A surface that mixes exposed tryptophans and leucines with arginines and acidic side chains poses a double problem. A binder must cover the oily groups without leaving the neighbouring charges cut off from both water and a partner. Here the surface belongs to a DUF3024 domain-containing protein from Desulfuromonas sp., and the binder is an antibody Fv.

Target sequence: MALPQLLHKRAERLLDEYCRTRVPSWLKEELRLEFTIESETATVFQERRRCQGSCEWFRFPLAQFRYSEELNQWSLHHYDEQQQWRLYLNVNPSLDLNKLIQAVDADPMGFFWG

Starting Fv: VH: EVQLQQSGAELVRPGASVKLSCTASGFTDTSNFIHWVKQRPEQGLEWIGRIFHDSGSTRYAPKFQDKATITADTSSNTAYLQLSSLTSEDTAVYYCTRVNSKPVDSPIYWGQGTTLTVSS VL: DIQMTQTTSSLSASLGDRVTISCRASQDVDKFLNWYQQKPDGTVKLLIYYSDILHSGVPSRFSGSGSGTDYSLTISNLEQEDIATYFCQQTDDDPFTFGGGTKLEIK

Modelled complex:
């Protein structure tokens, strides 16, 4: 575990709040948000239900936040059509993870939510 | 520029059916919801239902379950609202609205509205 | 169905005034609450979504607040272009219901 304990708990709290508050009741049967924190990387996924005879949940990358201990800041990455995580250039890296989460939510370029 | 262009005004007789259209342009993503909203003169707004463009899945307000049919044509970025068994209560302005697939988004973009008049 | 109530159907105010329009839901809508402006010509625009997030391009004199069942839209420094009818809408659960509207006039 590379993240300091305080940063890990803060990231977990912020991402849990984001994932739990962004899906209204009517959509919960079709969409859910999940996250993982592994090493110094937090990844958010959207999971969508698809029905072709039977119903299954499919996981799609949404956003990734990478912490740099050297720079003491988070950077935001988006998942491109080449299935690669790319640095998102429309927001500067920041120690304030919530600022980056809000950039994902605003998504002015459509890189996260389309 | 993002736009929703709706079809022109309709004058129809009771008992007929009508199909209204809403064409989207300037959007970069096809994963979206199109909603339809009814407004009668001097009255409030009523949500009719929505279609998820990607899957074609629809949901209707109970009041409109037997009145409205919402469809979409992905190739033309057009959604349709079909109203059947028209009565004077169907005389209204009908709006289409669009929301991206982001779950907190709301009808952000509104078409200009289509006036439907049902008259004998 | 979730009932949305705007108890004030008509409101008259002067240029430069600060006005607040209230909206109450019959149950908790978890901030899934929008505000729309409808101009006299029928044009509808989104002002506020998720209770308090200002939509891009909307003047900062508009603000939203609230949670649970009680929400409000505030317009500060009222301008002539603000003559319109204002609607709230919940988007937490189907059917997406609207408030009855509040018609704002400048006296």
């Amino acid at each position: 575990m590379a993240l300091p304990q305080l940063l890990h708990k803060r990231a977990e709290r912020l991402l849990d709040e984001y994932c739990r508050t962004r899906v209204p009741s009517w959509l919960k049967e079709e969409l859910r948000l999940e996250f993982t924190i592994e090493s110094e990387t937090a990844t958010v996924f959207q999971e969508r239900r698809r029905c072709q005879g039977s119903c299954e949940w499919f996981r799609f990358p949404l956003a990734q936040f990478r912490y740099s201990e050297e720079l003491n800041q988070w950077s935001l990455h988006h998942y491109d059509e080449q299935q690669q995580w790319r640095l998102y250039l429309n927001v500067n890296p920041s120690l304030d993870l919530n600022k980056l989460i809000q950039a994902v939510d605003a998504d002015p370029m459509g890189f996260f939510w389309g | 520029e993002v736009q929703l262009q709706q079809s022109g005004a309709e004058l129809v007789r009771p008992g007929a059916s009508v199909k209204l259209s809403c064409t989207a342009s300037g959007f970069t993503d096809t994963s979206n919801f199109i909603h339809w909203v009814k407004q009668r003169p001097e009255q409030g707004l009523e949500w009719i239902g929505r279609i998820f463009h990607d899957s074609g899945s629809t949901r209707y307000a109970p009041k409109f379950q037997d009145k409205a049919t919402i469809t979409a044509d992905t190739s033309s970025n057009t959604a349709y609202l079909q109203l059947s068994s028209l009565t004077s209560e169907d005389t209204a302005v009908y709006y289409c609205t669009r929301v991206n697939s982001k779950p907190v988004d709301s009808p952000i973009y509104w078409g200009q509205g289509t006036t439907l008049t049902v008259s004998s | 169905d979730i009932q949305m109530t705007q108890t004030t159907s008509s409101l008259s105010a002067s240029l430069g005034d600060r006005v607040t329009i209230s909206c109450r839901a019959s149950q908790d809508v978890d901030k899934f609450l929008n505000w729309y402006q409808q101009k006299p010509d029928g044009t509808v625009k989104l002002l506020i979504y998720y209770s308090d997030i200002l939509h891009s391009g909307v003047p900062s004199r508009f603000s939203g607040s609230g949670s649970g069942t009680d929400y409000s839209l505030t317009i500060s420094n009222l301008e002539q272009e603000d003559i319109a009818t204002y609607f709230c809408q919940q988007t937490d659960d189907d059917p997406f219901t609207f408030g009855g509207g509040t018609k704002l006039e400048i006296k």

All structures and effects described here come from computer prediction, and none has been confirmed by experiment. Heavy- and light-chain residues carry the prefixes H: and L:, and unprefixed residues belong to the target. Numbering runs sequentially along each chain and follows no antibody scheme. Each candidate is built on, and compared with, the best design so far, called the template.

In the starting complex, H:F33, H:R50 and L:F96 gather around target W26, while L:T91 and L:D92 in CDR-L3 hydrogen bond to the S25–W26 stretch. L:F32 lies against R22, V23 and P24, and CDR-H3 reaches L31, R48 and W113.

The first candidate is H:V104->E. Its affinity for the target is estimated to be lower than the template's. The valine, in CDR-H3, only grazes R22 and target D105, and with glutamate the complex cannot be modelled reliably. A carboxylate might pair with the arginine, but the nearby aspartate and the cost of shedding water may outweigh that benefit.

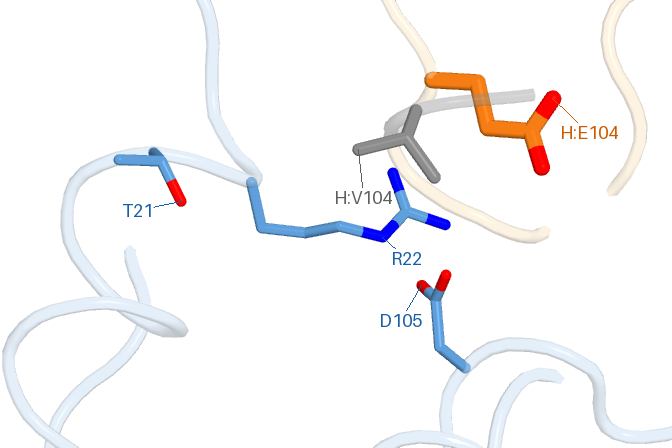
H:V104->E near target T21, R22 and D105, with the old side chain in gray, the new one in orange and target residues in blue. In every panel, a dashed line is a polar contact in that particular model; a bond that most other predictions lack is treated as absent in the text.

Should L:D92->R be adopted, the target is predicted to be held about equally tightly. Arginine gives up the aspartate's additional hydrogen bonds to S25 but keeps the main-chain pairing with S25 and W26. Nearby, L:D93 leaves S25 and H:V99 meets W26. The charge reversal is probably tolerated because main-chain bonds need no particular side chain. With no gain, the template stays.

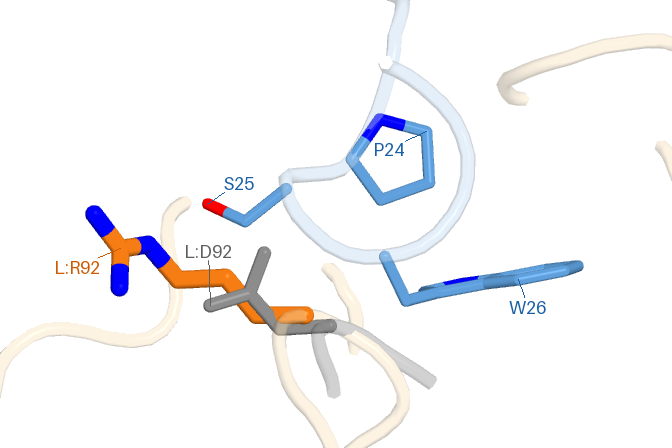
L:D92->R beside target P24, S25 and W26.

The H:R50->K + L:D94->N variant, set against the template, is a weaker predicted binder. H:R50 in CDR-H2 originally rests against W26, and L:D94 brushes the same residue. The variant has no dependable placement. Lysine lacks the flat guanidinium group that suits an indole ring, and asparagine removes a charge, so either conservative-looking replacement could be responsible.

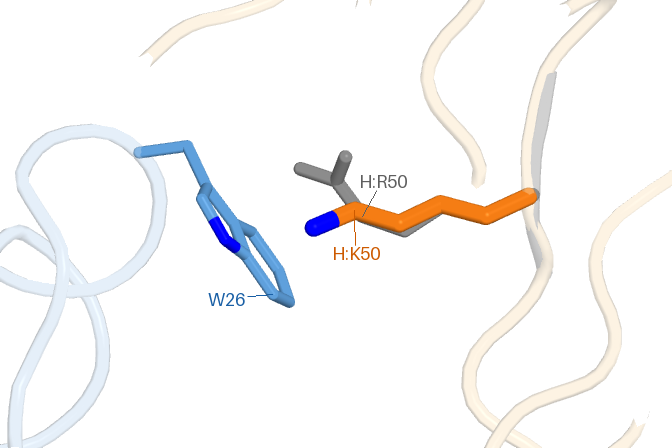
H:R50->K beside target W26, with the variant superimposed on the template's pose.

The interaction made by L:T91->A + L:F96->Y is computed to lose strength against the template. Both CDR-L3 positions serve W26, the threonine through a backbone hydrogen bond and the phenylalanine through packing. No trustworthy arrangement emerges for the pair. Alanine may support the loop less well, or the tyrosine hydroxyl may find no room.

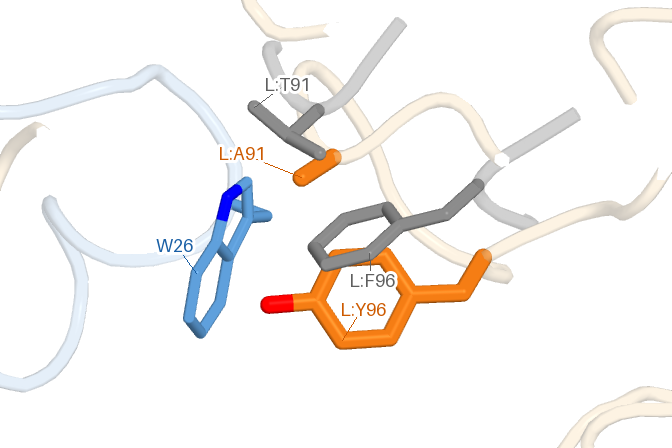
L:T91->A + L:F96->Y around target W26.

For L:Y50->D + L:D92->V, the predicted affinity declines. L:Y50 in CDR-L2 starts in light contact with T21 and R22, while L:D92 bonds to S25 and W26. The new contacts are uncertain because the variant fails to dock convincingly. Losing an aromatic ring and placing a beta-branched residue in a backbone-paired segment are both plausible costs.

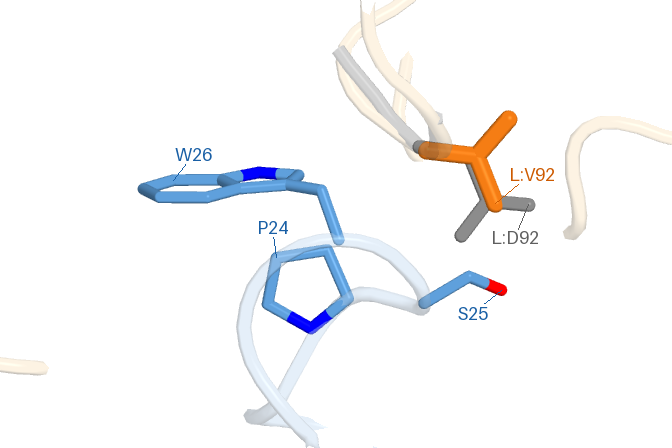
L:D92->V near target P24, S25 and W26, overlaid on the template's pose.

The binder with H:P103->W + L:T91->V is expected to bind less avidly than the template. The compact proline nestles among R22, V23, L31 and W113, and L:T91 bonds to W26. Here too the binding mode is unresolved. Tryptophan may crowd the proline's niche, although the loss of the threonine hydroxyl could equally matter.

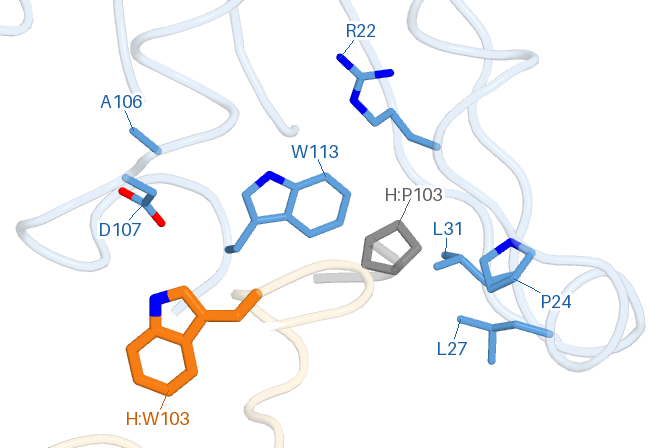
H:P103->W, superimposed on the template's pose, among target R22, P24, L27, L31 and W113.

The affinity of H:K102->Y + H:P103->F is estimated to be close to the template's. Position H:102 exchanges W113 for R48, and phenylalanine keeps the proline's contacts with L31 and W113 but not those with R22 and V23. L:I53 reaches A106, while H:S101 loses its bond to R48 and L:D93 leaves S25. Gains and losses appear to cancel, and neither replacement is kept.

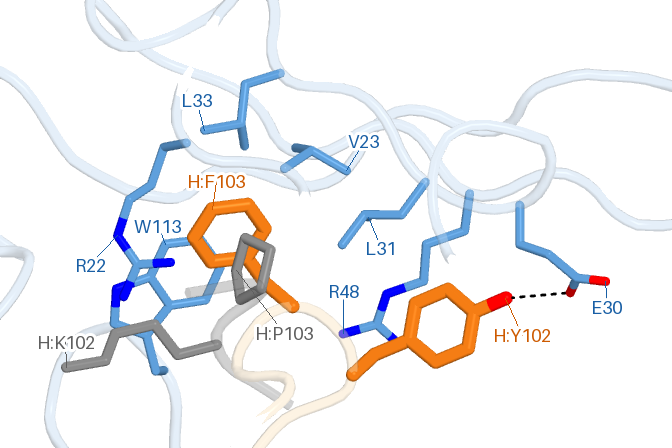
H:K102->Y + H:P103->F with target R22, V23, L31, R48 and W113.

If L:D94->A is adopted, the modelled hold on the target weakens. The aspartate makes only glancing contact with W26, yet alanine leaves the complex without a reliable pose. So slight a contact does not explain the result. Since the earlier candidate with asparagine here also fares poorly, the carboxylate may help to organize the loop.

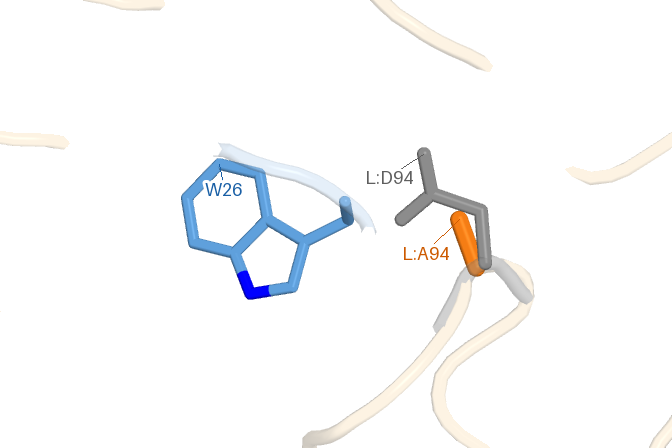
L:D94->A near target W26, overlaid on the template's pose.

Set against the template, H:S101->L + L:D92->M is predicted to be a roughly equivalent binder. Leucine trades the serine's hydrogen bond to R48 for packing on L27 and R48, and methionine retains only backbone bonding to S25. Elsewhere, H:F52 meets E30, H:R59 forms a salt bridge with E29 and L:D93 now hydrogen bonds to S25, but L:F32 slips off R22 and V23. The interface seems rearranged without net benefit, and the template stands.

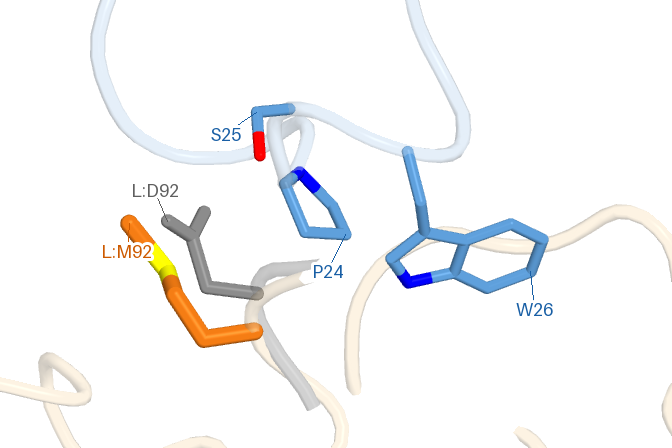
L:D92->M beside target P24, S25 and W26.

The interaction made by H:N100->G + H:K102->L is predicted to lose strength. The asparagine scarcely reaches G114, and the lysine lies against W113. Leucine might seem a good partner for tryptophan, but the variant settles into no credible position. Glycine may loosen CDR-H3, though its effect cannot be separated from the leucine's.

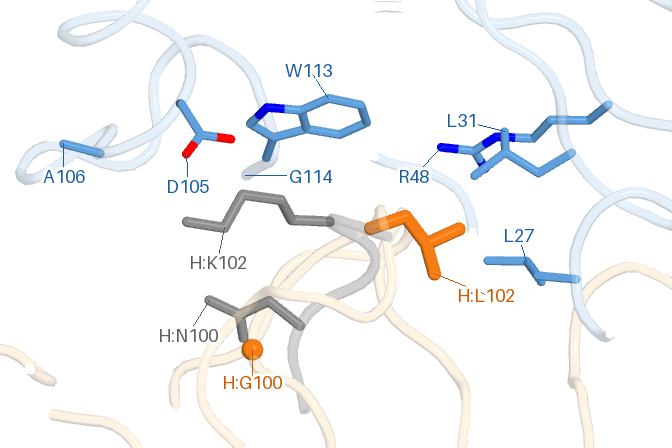
H:N100->G + H:K102->L near target L27, L31, R48, W113 and G114.

For L:I53->K, the computed affinity improves. The isoleucine in CDR-L2 merely skims target D105, whereas lysine forms a salt bridge with it and a hydrogen bond with Q102. H:V104 also gains W113 and H:D105 pairs with R22, while H:S101 releases R48 and H:P103 leaves R22. Like charges come close too, L:K53 to R22 and H:D105 to target D105, but the new pairings apparently outweigh the repulsion. This candidate becomes the template.

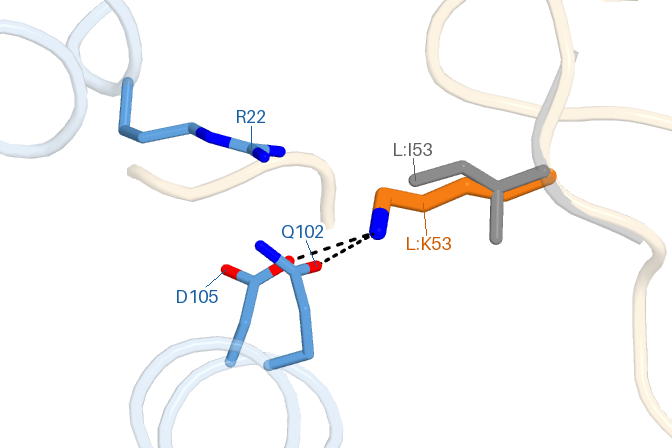
L:I53->K with target R22, Q102 and D105.

The binder with H:K102->Y + L:D92->E is expected to bind far more avidly than this template. Tyrosine packs on R48 where lysine lay on W113, and glutamate preserves the aspartate's hydrogen bonds to S25 and W26. The whole Fv shifts. H:V104 leaves R22 and gains L31, and H:D105 moves away from target D105. That target aspartate loses its salt bridge to L:K53 but acquires one to L:K31, along with a hydrogen bond from L:Y50.

An aromatic ring suits the flat end of an arginine, yet the same tyrosine gives no net gain earlier, alongside H:F103. The advantage may therefore lie in the combination and its new seating, and neither replacement can claim it alone. Both are carried forward.

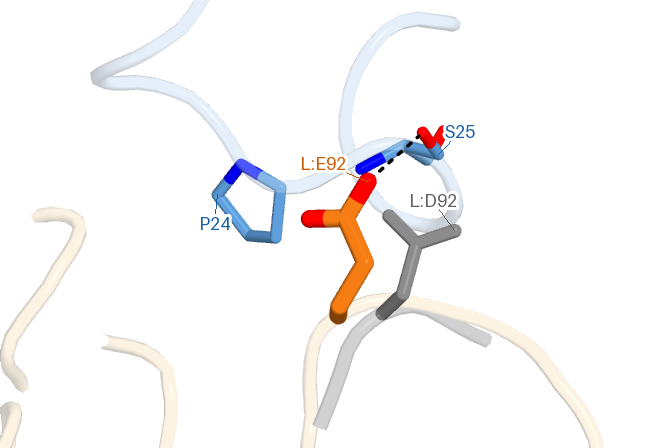
L:D92->E beside target P24 and S25.

The affinity of H:Y102->R + H:V104->N is estimated to be far lower than the template's. Arginine abandons R48 for W113. The valine, by now enclosed by V23, P24, L31 and W113, gives way to an asparagine that hydrogen bonds to R22 and target D105 instead. The pose shifts again, and although H:P103 picks up V23 and L31, H:D105 loses R22 and both L:K31 and L:Y50 lose their bonds to target D105. Repulsion from R48 and a polar group's poor fit in an oily pocket are both likely contributors.

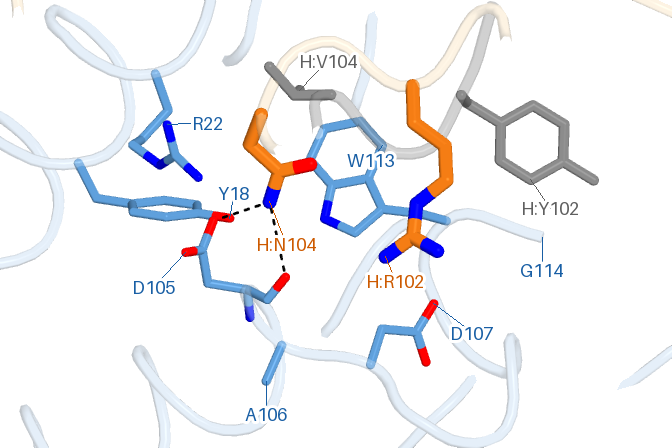
H:Y102->R + H:V104->N near target R22, D105 and W113, with the template superimposed on the new pose.

Should H:P103->T + L:D30->Y be adopted, the target is predicted to be held more tightly. In this template the proline only grazes W113, and threonine touches L27 and R48 just as lightly. In CDR-L1, tyrosine packs against T21, which the aspartate hardly reaches. This added surface is the more visible explanation, but a change in the CDR-H3 backbone may also contribute. The pair enters the template.

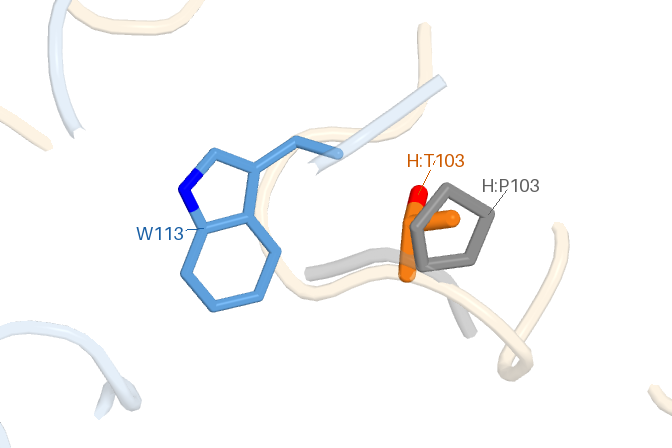
H:P103->T near target W113.

The H:D105->S variant is predicted to be about equivalent to the template. Serine replaces the salt bridge to R22 with a hydrogen bond, H:Y102 gains a backbone bond to Q46, and H:V104 loses V23. A neutral polar partner thus seems adequate for R22 here, but it offers no advantage and the aspartate stays.

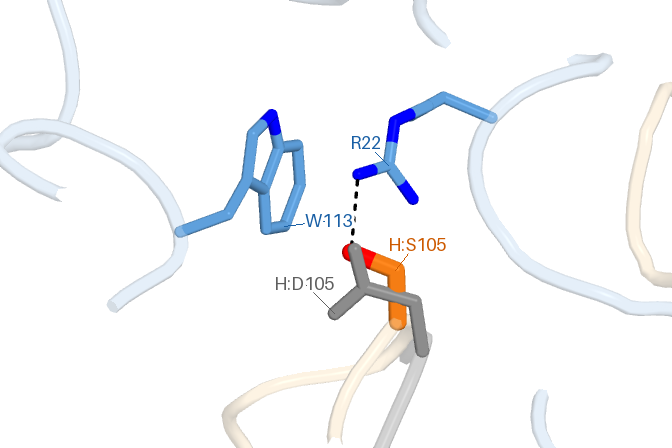
H:D105->S with target R22 and W113.

The best design overall carries H:K102->Y + H:P103->T + L:D30->Y + L:I53->K + L:D92->E. Its interface is modelled with confidence, and its predicted binding is far stronger than that of the starting Fv.

Final Fv: VH: EVQLQQSGAELVRPGASVKLSCTASGFTDTSNFIHWVKQRPEQGLEWIGRIFHDSGSTRYAPKFQDKATITADTSSNTAYLQLSSLTSEDTAVYYCTRVNSYTVDSPIYWGQGTTLTVSS VL: DIQMTQTTSSLSASLGDRVTISCRASQDVYKFLNWYQQKPDGTVKLLIYYSDKLHSGVPSRFSGSGSGTDYSLTISNLEQEDIATYFCQQTEDDPFTFGGGTKLEIK

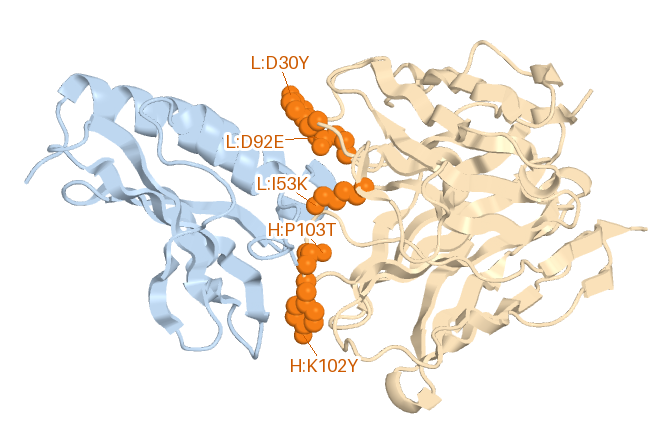
The whole final complex, with the target in pale blue, the binder in pale orange and side chains that differ from the start as orange spheres.

The predictions favor a binder that surrounds W26 with the flat side chains of H:F33, H:R50 and L:F96 and pairs the CDR-L3 backbone with S25 and W26. Glutamate at L:92 belongs to the best combination, although other long side chains are tolerated in the starting context. They also favor a compact hydrophobe at H:104 against V23, P24, L31 and W113, and aromatic rings at H:102 for R48, L:30 for T21 and L:32 for R22 to P24. Among the charges, R22 is served by an acidic or hydroxyl group at H:105, and target D105 by L:K31 and L:Y50. Lysine at L:53 helps when introduced, though its salt bridge does not persist.

The predictions argue against polar side chains at H:104 and against removing the acid at L:94. With less certainty, because these replacements come in pairs, they discourage arginine at H:102, loss of the ring at L:50, and even modest changes to the residues that enclose W26.